# Substitutions in a minibinder against a Peptidase C51 domain-containing protein

The target is a Peptidase C51 domain-containing protein.

Target sequence: MPPANRPTPAASSRDAEIVIKACELHWEEHQGNCSGFVKAVAAELGVGLSGQANDIVKSISENWWPIDSGTEARNWAEAGYLVVAGLEAQPNGHVVVVVPGPLANGKYPTAYWGRLGSSGKKNTTLNYSWNSTARDNVVYCGTLVLKK

Starting binder sequence: QLSPLEFARLFEERLREEHGLTHRQINRFMREAHRRGIDDEEAAEAFFEEFVAAVRDGGDDDDDDDQ

Predicted starting complex, target first:
């Protein structure tokens, strides 16, 4: 079991801990697959997502709540909502789960992700997930956690 | 004045538990409130009552869009 008293961000809700635990539970198995990771986390929380990363970005952009910035994405994650950040790309897009934690450069929130052909990252600011020309185009969307 | 997040927190339990809305309906509520720019509690309550009443009456929501 993980230590009971881990160093965590300064503020997180009880519901935010549920999202973090879902990320921890599914990361090892899905660390090589960004859409697979996000789908597994969402499913753990009662939220259905389908397809690959580009499909997920389209779906959440159309159906989930829009979040205007990485700063606000962190606020939503701290409040216990499921927050997914993503960007469409060819041949493959990318998606991550935003969690409470520091902002890099005041803009880029902490996230968990898998990565195709590699190992993703845990609990790491998402400026490591996209390059400098892409990361400011990332979209953020949120929704309710349906299973606690 | 309510931020979108404060708005969501104000209505979360009522949307999910007290009125039995589906996940799609909850998302639609939140997206429409955002589109209308609803940012104060009195307006939020009025819109919430409007929305729940429309869903209860089987009005012009997803019932006729089984596409």
């Amino acid at each position: 079991m993980p230590p009971a008293n881990r160093p965590t961000p300064a503020a997180s809700s009880r519901d935010a801990e549920i999202v973090i635990k879902a990320c921890e539970l599914h990361w090892e198995e899905h660390q090589g697959n960004c859409s697979g990771f996000v789908k597994a986390v969402a499913a753990e929380l009662g939220v259905g997502l389908s397809g690959q990363a580009n499909d997920i970005v389209k779906s959440i952009s159309e159906n989930w709540w829009p979040i205007d910035s990485g700063t606000e994405a962190r606020n939503w994650a701290e409040a216990g909502y499921l927050v997914v950040a993503g960007l469409e790309a060819q041949p493959n897009g990318h998606v991550v789960v935003v969690v409470p934690g520091p902002l890099a450069n005041g803009k880029y929130p902490t996230a968990y992700w898998g990565r195709l052909g590699s190992s993703g990252k845990k609990n790491t600011t998402l400026n490591y997930s996209w390059n400098s020309t892409a990361r400011d185009n990332v979209v953020y969307c949120g929704t309710l956690v349906l299973k606690k | 004045q309510l931020s979108p997040l404060e708005f969501a927190r104000l209505f979360e339990e009522r949307l999910r538990e007290e009125h039995g809305l589906t996940h799609r309906q909850i998302n639609r509520f939140m997206r429409e409130a955002h589109r209308r720019g609803i940012d104060d509690e009195e307006a939020a309550e009025a819109f919430f009552e409007e929305f729940v009443a429309a869903v209860r009456d089987g009005g012009d929501d997803d019932d006729d869009d089984d596409q």

All structures and outcomes here come from computation, and none is a measurement.

## 1. Leu5Phe/Arg9Leu

According to the structural model, Leu5Phe/Arg9Leu decreases binding. In the binder's first helix, Leu5 nestles among target Asn75, Trp76, Ala79 and Tyr81, while Arg9 lies against Ala79 and Tyr81. The mutant sits differently: both new side chains reach target Pro7, but Phe5 leaves Trp76 and Tyr81, and binder Glu12 loses its hydrogen bond to Tyr81. The phenyl ring may fit this patch poorly, though either substitution could be responsible.

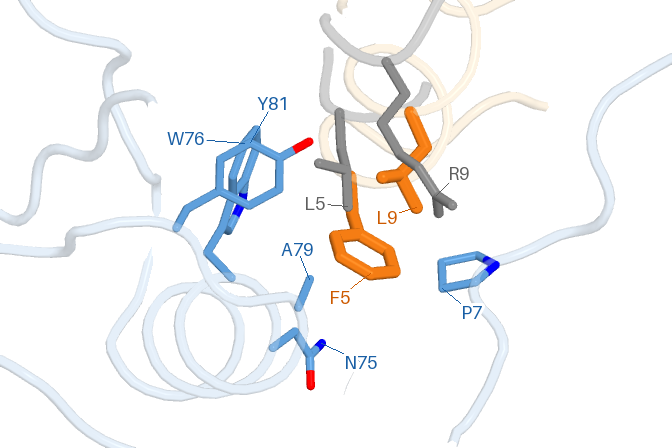
Leu5Phe/Arg9Leu near target Pro7, Trp76, Ala79 and Tyr81, with old side chains gray, new ones orange and target residues blue. Throughout, dashed lines are the polar contacts of just the one model drawn; the text counts only contacts that most of the models share.

## 2. Met30Leu/Arg31Ser

Relative to the running best, still the starting design, Met30Leu/Arg31Ser greatly weakens the predicted association. In the binder's second helix, Met30 rests on target Trp65, while Arg31 lies along the target's Glu62 to Trp65 stretch and hydrogen-bonds to the backbone of Ser61, Glu62 and Trp64. The mutant cannot be placed reliably, but serine is presumably too short to reproduce that network.

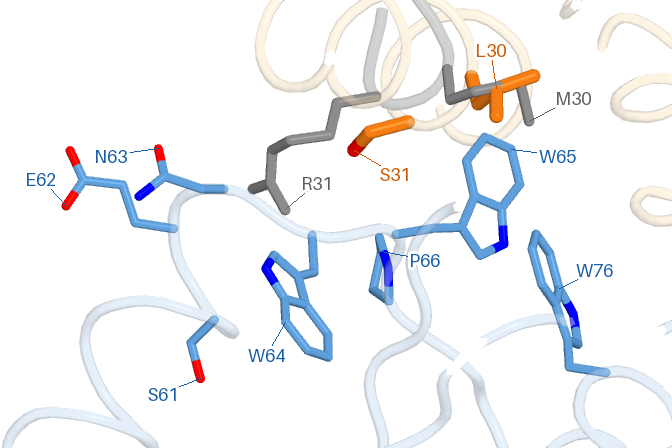
Met30Leu/Arg31Ser beside the target segment from Ser61 to Pro66.

## 3. Asn27Tyr

Asn27Tyr seems to hurt predicted binding badly. Binder Asn27, in the second helix, touches target Trp65 and hydrogen-bonds to it and to Thr143. No trustworthy pose emerges with tyrosine, which suggests that a site suited to a compact amide has little room for an aromatic ring.

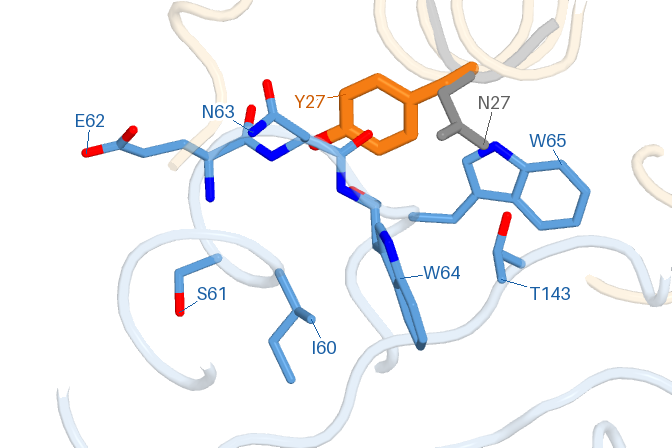
Asn27Tyr laid onto the earlier design's pose, near target Asn63, Trp64, Trp65 and Thr143.

## 4. Ala8Asp/Glu12Val

It would seem that Ala8Asp/Glu12Val leaves computed affinity far lower. On the binder's first helix, Ala8 sits against target Trp76 and Tyr81, and Glu12 contacts Leu144 as well as bonding to Tyr81. The mutant's placement is uncertain. Burying an aspartate against aromatic rings is probably costly, and valine has less reach than glutamate, but the two effects cannot be separated.

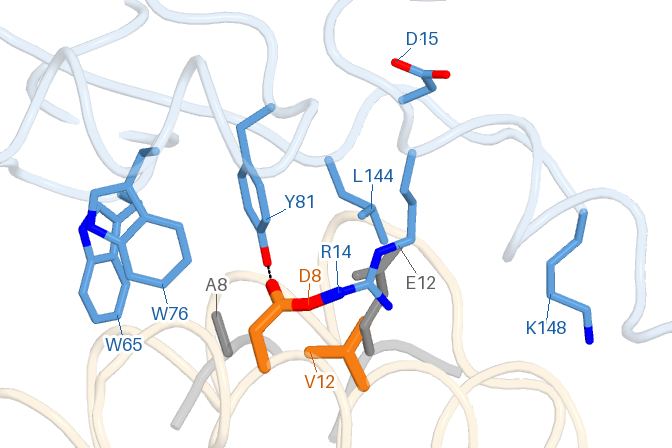
Ala8Asp/Glu12Val with target Trp65, Trp76, Tyr81 and Leu144.

## 5. Leu5Phe/Met30Phe

Given Leu5Phe/Met30Phe, modelled binding drops sharply. Binder Leu5 and Met30 lean on target Trp76 and Trp65, respectively, and with phenylalanine in their place the binder finds no dependable position. Both sites stay hydrophobic, so the likelier problem is the shape of a rigid ring at one or both.

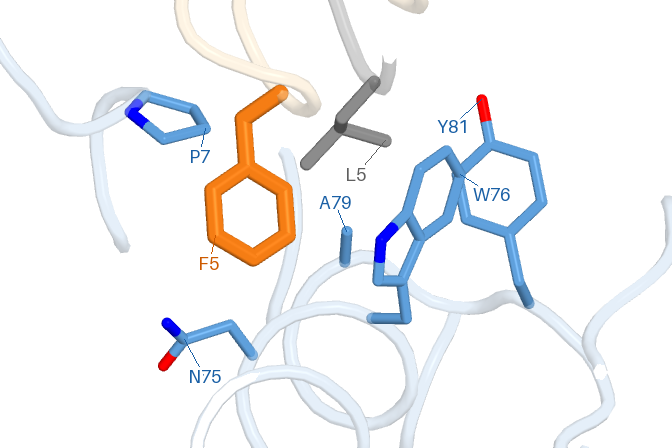
Leu5Phe among target Pro7, Asn75, Trp76, Ala79 and Tyr81.

## 6. His23Gln/Gly58Thr

Carrying His23Gln/Gly58Thr, the binder forms a stronger predicted interaction than the running best. His23, in its second helix, touches target Val47, Thr143 and Leu146 and hydrogen-bonds to Thr143. Gln23 keeps that bond and the Leu146 contact while adding a bond to the backbone of target Leu144. Elsewhere, binder His34 gains a hydrogen bond to target Asp68, and binder Asn27 loses its bond to Trp65.

A flexible amide reaching exposed backbone is a plausible explanation. Position 58, in the binder's third helix, makes no lasting target contact before or after, though an indirect contribution is possible. Both substitutions carry forward.

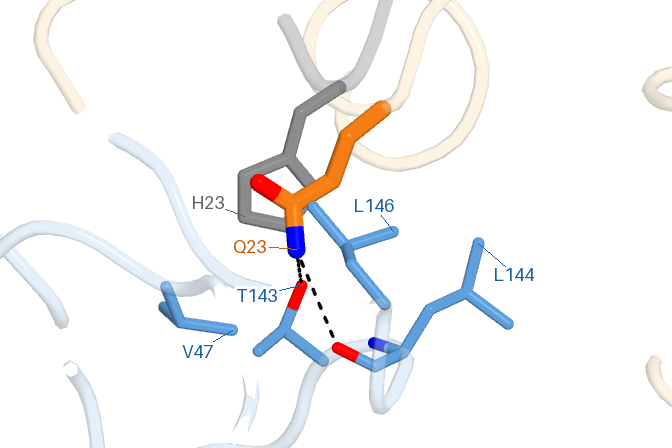
His23Gln beside target Val47, Thr143, Leu144 and Leu146.

## 7. Glu12Pro/His34Arg

According to the model, Glu12Pro/His34Arg greatly decreases binding. Binder Arg34 stays against target Pro66, as the histidine does, and adds a bond to its backbone and a salt bridge with Asp68. Binder Pro12, however, only grazes target Tyr81 and Leu144, and binder Gln23 and Ile26 lose their bond and packing, respectively, with Leu144. Proline may distort the first helix enough to outweigh anything the arginine offers.

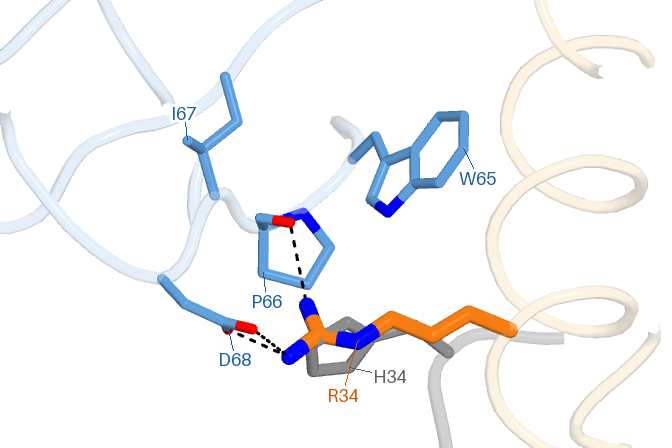
His34Arg near target Trp65, Pro66 and Asp68.

## 8. Ile26Trp/His34Lys

Relative to the running best, Ile26Trp/His34Lys weakens the computed association. Binder Ile26, in the second helix, touches target Leu144, whereas tryptophan also spreads over Trp65, Trp76, Tyr81 and Thr143. Binder Lys34 leaves target Pro66 and Asp68 for Trp65, and binder Gln23 loses its Leu144 backbone bond and Leu146 contact. The large ring may gain its packing at its neighbours' expense, although the lysine could also explain the decline.

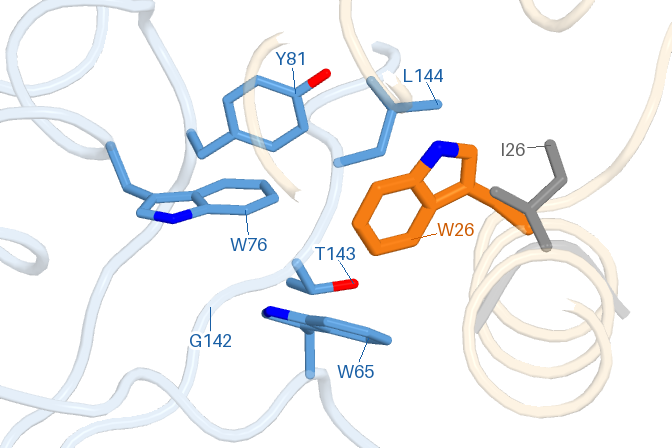
Ile26Trp among target Trp65, Trp76, Tyr81, Thr143 and Leu144.

## 9. Glu13Pro

Glu13Pro seems to help predicted binding. Neither residue at this position in the binder's first helix touches the target consistently, so the contacts do not explain the gain. Proline usually disturbs a helix, and here it might adjust the backbone favorably, but that is conjecture. Pro13 joins Gln23 and Thr58 in the running best.

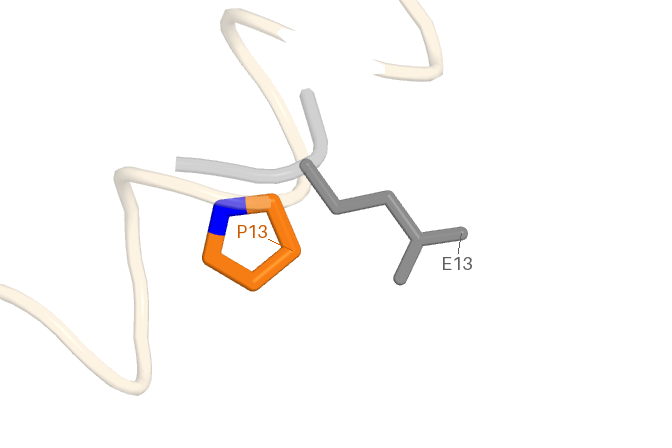
Glu13Pro, with no target residue near enough to be drawn.

## 10. Arg9Val/Arg31Glu

Arg9Val/Arg31Glu would seem to leave expected affinity much lower. In the running best, binder Arg9 only brushes target Ala79, while Arg31 still holds the target backbone at Ser61, Glu62 and Trp64. The mutant has no convincing docked position. Suspicion falls mainly on its Glu31, since a carboxylate cannot donate hydrogen bonds to backbone carbonyls as arginine can.

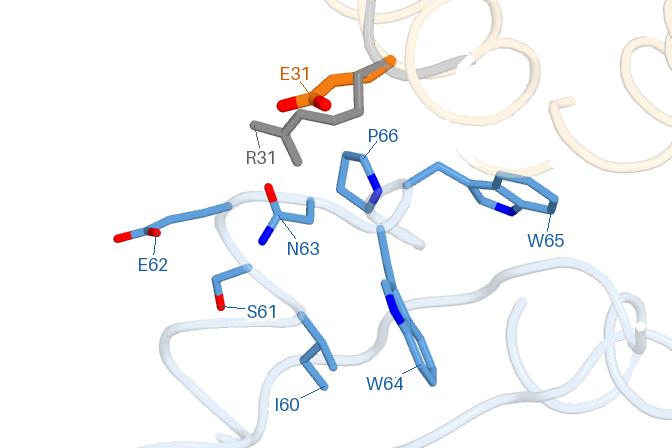
Arg31Glu laid onto the earlier design's pose, beside target Ile60 to Pro66.

## 11. Ala8Leu/Gln23Met

With Ala8Leu/Gln23Met, predicted binding falls steeply. Binder Leu8 extends beyond alanine's contact with target Trp76 to Trp65 and Tyr81, and binder Glu12 loses its bond to Tyr81. Binder Met23 lies along target Leu144, Val145 and Leu146 but gives up glutamine's bonds to Thr143 and the Leu144 backbone. The added hydrophobic contact apparently fails to repay the lost polar pairing, crowding at position 8, or both.

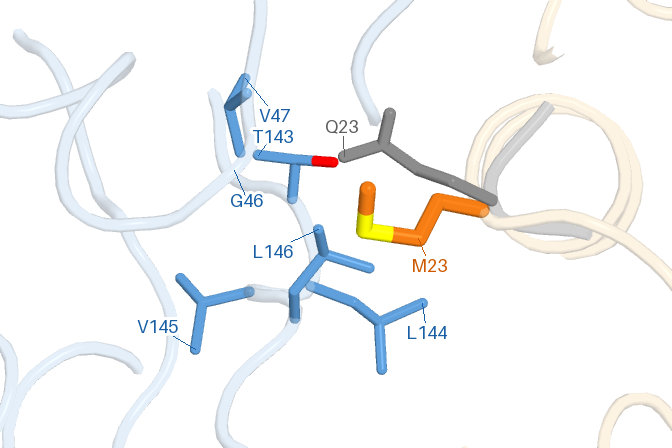
Gln23Met alongside target Val47 and Thr143 to Leu146.

## 12. Glu12Ala

Carrying Glu12Ala, the binder makes a far weaker modelled interaction than the running best. Glutamate bonds to target Tyr81 and rests on Leu144, while alanine touches Trp65 instead. Binder Asn27 regains its bond to Trp65, but binder Ile26, Arg31 and His34 lose interactions with target Leu144, Trp65 and Asp68, respectively. This lone substitution suggests that the side chain at position 12 helps seat the second helix too.

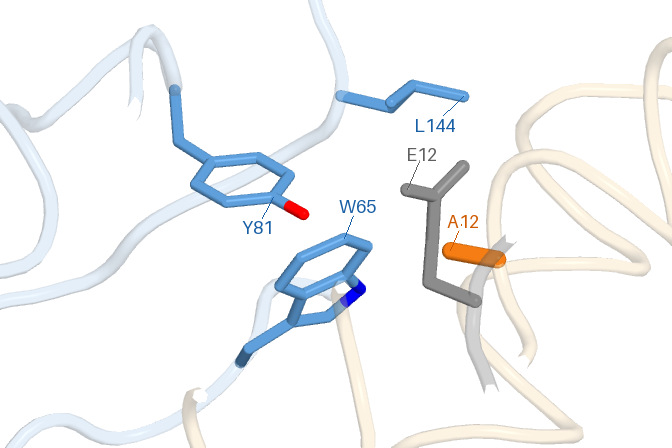
Glu12Ala near target Trp65, Tyr81 and Leu144.

## 13. Leu5Ile/Glu12Ile

According to the structural model, Leu5Ile/Glu12Ile increases binding. Binder Ile5 keeps leucine's contacts with target Asn75, Trp76 and Ala79 but leaves Tyr81. Binder Ile12 trades the Tyr81 bond and Leu144 contact for packing against target Trp65. Binder Pro4 now meets target Trp76, and binder Arg16 meets Leu144.

The hydrogen bond to Tyr81 is therefore dispensable in this setting. Since alanine also touches Trp65, isoleucine's greater bulk may be what makes the trade worthwhile, though Ile5 could share the credit. Both substitutions carry forward.

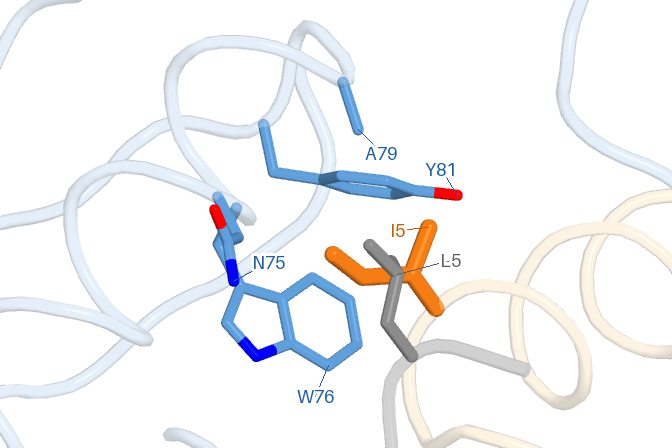
Leu5Ile with target Asn75, Trp76, Ala79 and Tyr81.

## 14. Arg9Tyr/Arg31Leu

Compared with the running best, Arg9Tyr/Arg31Leu severely weakens the predicted association. Binder Arg9 by now contacts target Pro7 and Ala79 and hydrogen-bonds to Ser12 and the Ala79 backbone; tyrosine retains only Pro7. Binder Leu31 touches target Pro66 in place of arginine's whole network from Ser61 to Trp65. Each substitution removes a long hydrogen-bond donor, and both losses may matter.

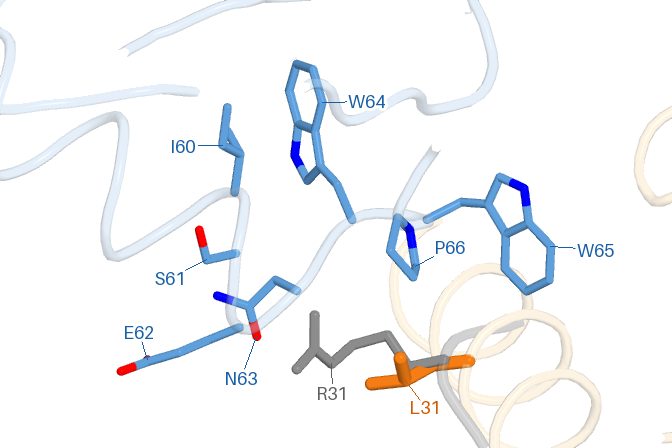
Arg31Leu beside the target stretch from Ile60 to Pro66.

## 15. Arg16Trp/Asn27Gln

Arg16Trp/Asn27Gln appears to hurt computed binding. In the binder's first helix, Trp16 abandons arginine's contact with target Leu144 for Arg6, Pro7, Pro9 and Leu146, with backbone-mediated bonds to Arg6 and Pro7. Binder Gln27 keeps the bond to target Thr143 but lacks the one Asn27 now makes to the Asn63 backbone, and binder Gln23 loses its own bond to Thr143. The new contacts near the target's N-terminus seemingly do not offset these losses.

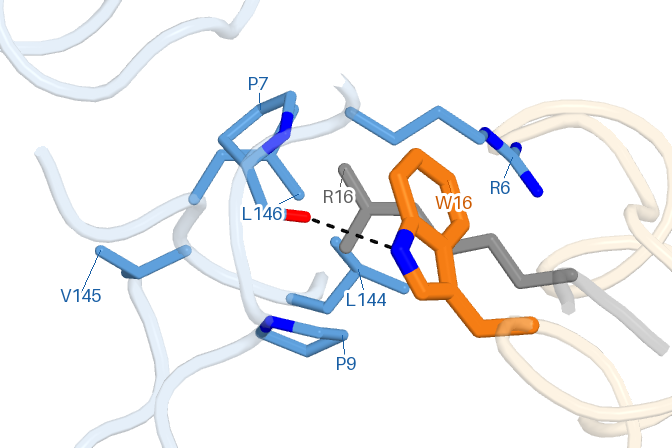
Arg16Trp with target Arg6, Pro7, Pro9, Leu144 and Leu146.

## 16. Ile12Ala/Arg16Val

It would seem that Ile12Ala/Arg16Val leaves predicted affinity far lower. Binder Ile12 and Arg16 press against target Trp65 and Leu144, respectively, while their shorter replacements merely skim Leu144. The interface is probably left underfilled, consistent with the earlier alanine at position 12.

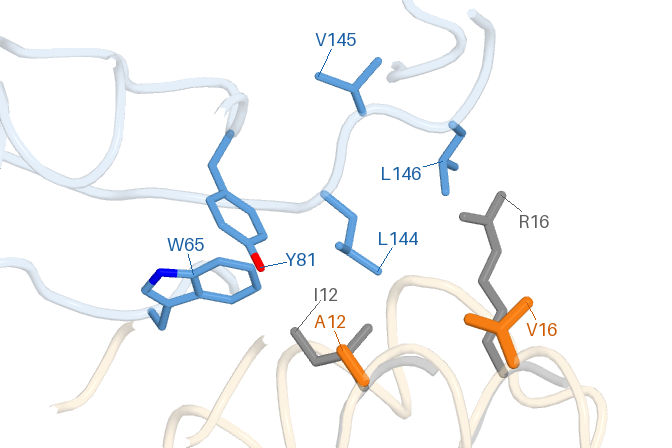
Ile12Ala/Arg16Val near target Trp65, Tyr81 and Leu144.

## 17. Glu6Asn/Arg9Pro

Given Glu6Asn/Arg9Pro, modelled binding drops a long way. Binder position 6 has no persistent target contact with either residue. Binder Pro9 gives up arginine's bonds to target Ser12 and Ala79 and scarcely reaches Trp76 and Tyr81. The binder shifts, and its Pro4, Ile12 and Ile26 come away from target Trp76, Trp65 and Leu144. Losing the arginine and straining the first helix may both contribute.

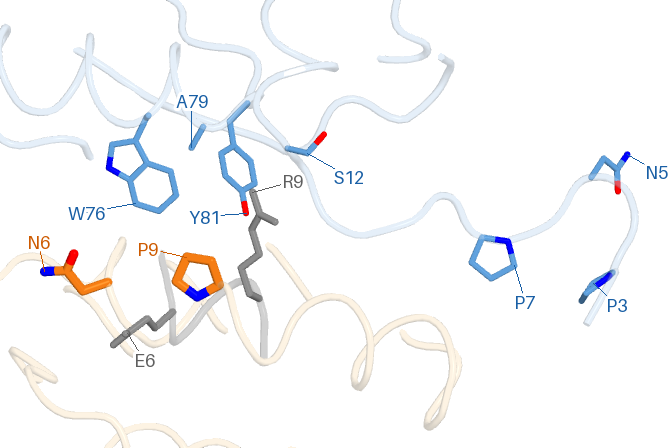
Glu6Asn/Arg9Pro near target Pro7, Ser12, Trp76, Ala79 and Tyr81.

## The best design and what the predictions favor

The best design is mutant 13, which carries Leu5Ile/Glu12Ile/Glu13Pro/His23Gln/Gly58Thr. It is predicted to bind far better than the starting design, through a confidently modelled interface.

Final sequence: QLSPIEFARLFIPRLREEHGLTQRQINRFMREAHRRGIDDEEAAEAFFEEFVAAVRDTGDDDDDDDQ

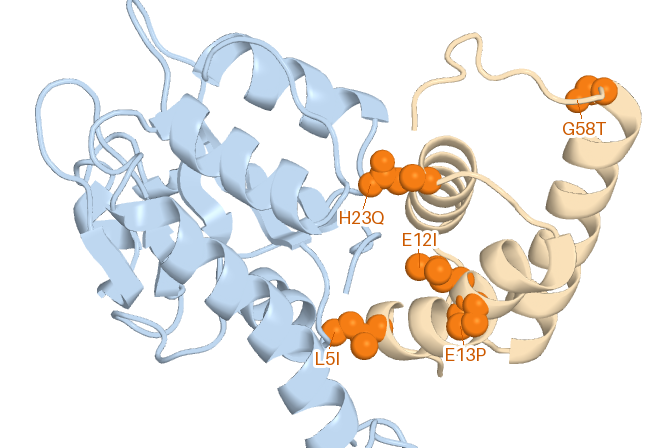
The whole final complex, with the target pale blue, the binder pale orange and side chains that differ from the start as orange spheres.

The predictions favor a hydrophobic center of modestly sized side chains on the binder's first two helices. Binder Pro4, Ile5 and Ala8 cover target Trp76, Ile12 and Met30 cover target Trp65, and Arg16 and Ile26 meet target Leu144. Position 12 appears to need substance, whether isoleucine's bulk or glutamate's reach. Proline is favored at binder position 13, for reasons the contacts do not reveal.

Around that center, the predictions favor polar side chains that can hydrogen-bond to the target, often to its backbone. On the binder, that means a long amide at 23 and a short one at 27, both facing target Thr143, and histidine at 34 facing Asp68. It also means arginine at 9, toward target Ser12 and Ala79, and at 31, toward the backbone of Ser61, Glu62 and Trp64. Every mutant lacking Arg31 fares far worse, though each carries another substitution.

The clearest things to avoid in the binder are tyrosine at 27 and alanine at 12, each tested alone. Less certainly, because they come in pairs, the predictions disfavor aromatic rings at 5, 9, 16, 26 or 30, charge or bulk at 8, proline at 9 or 12, and hydrophobic replacements for the hydrogen-bonding side chains at 9, 23 and 31.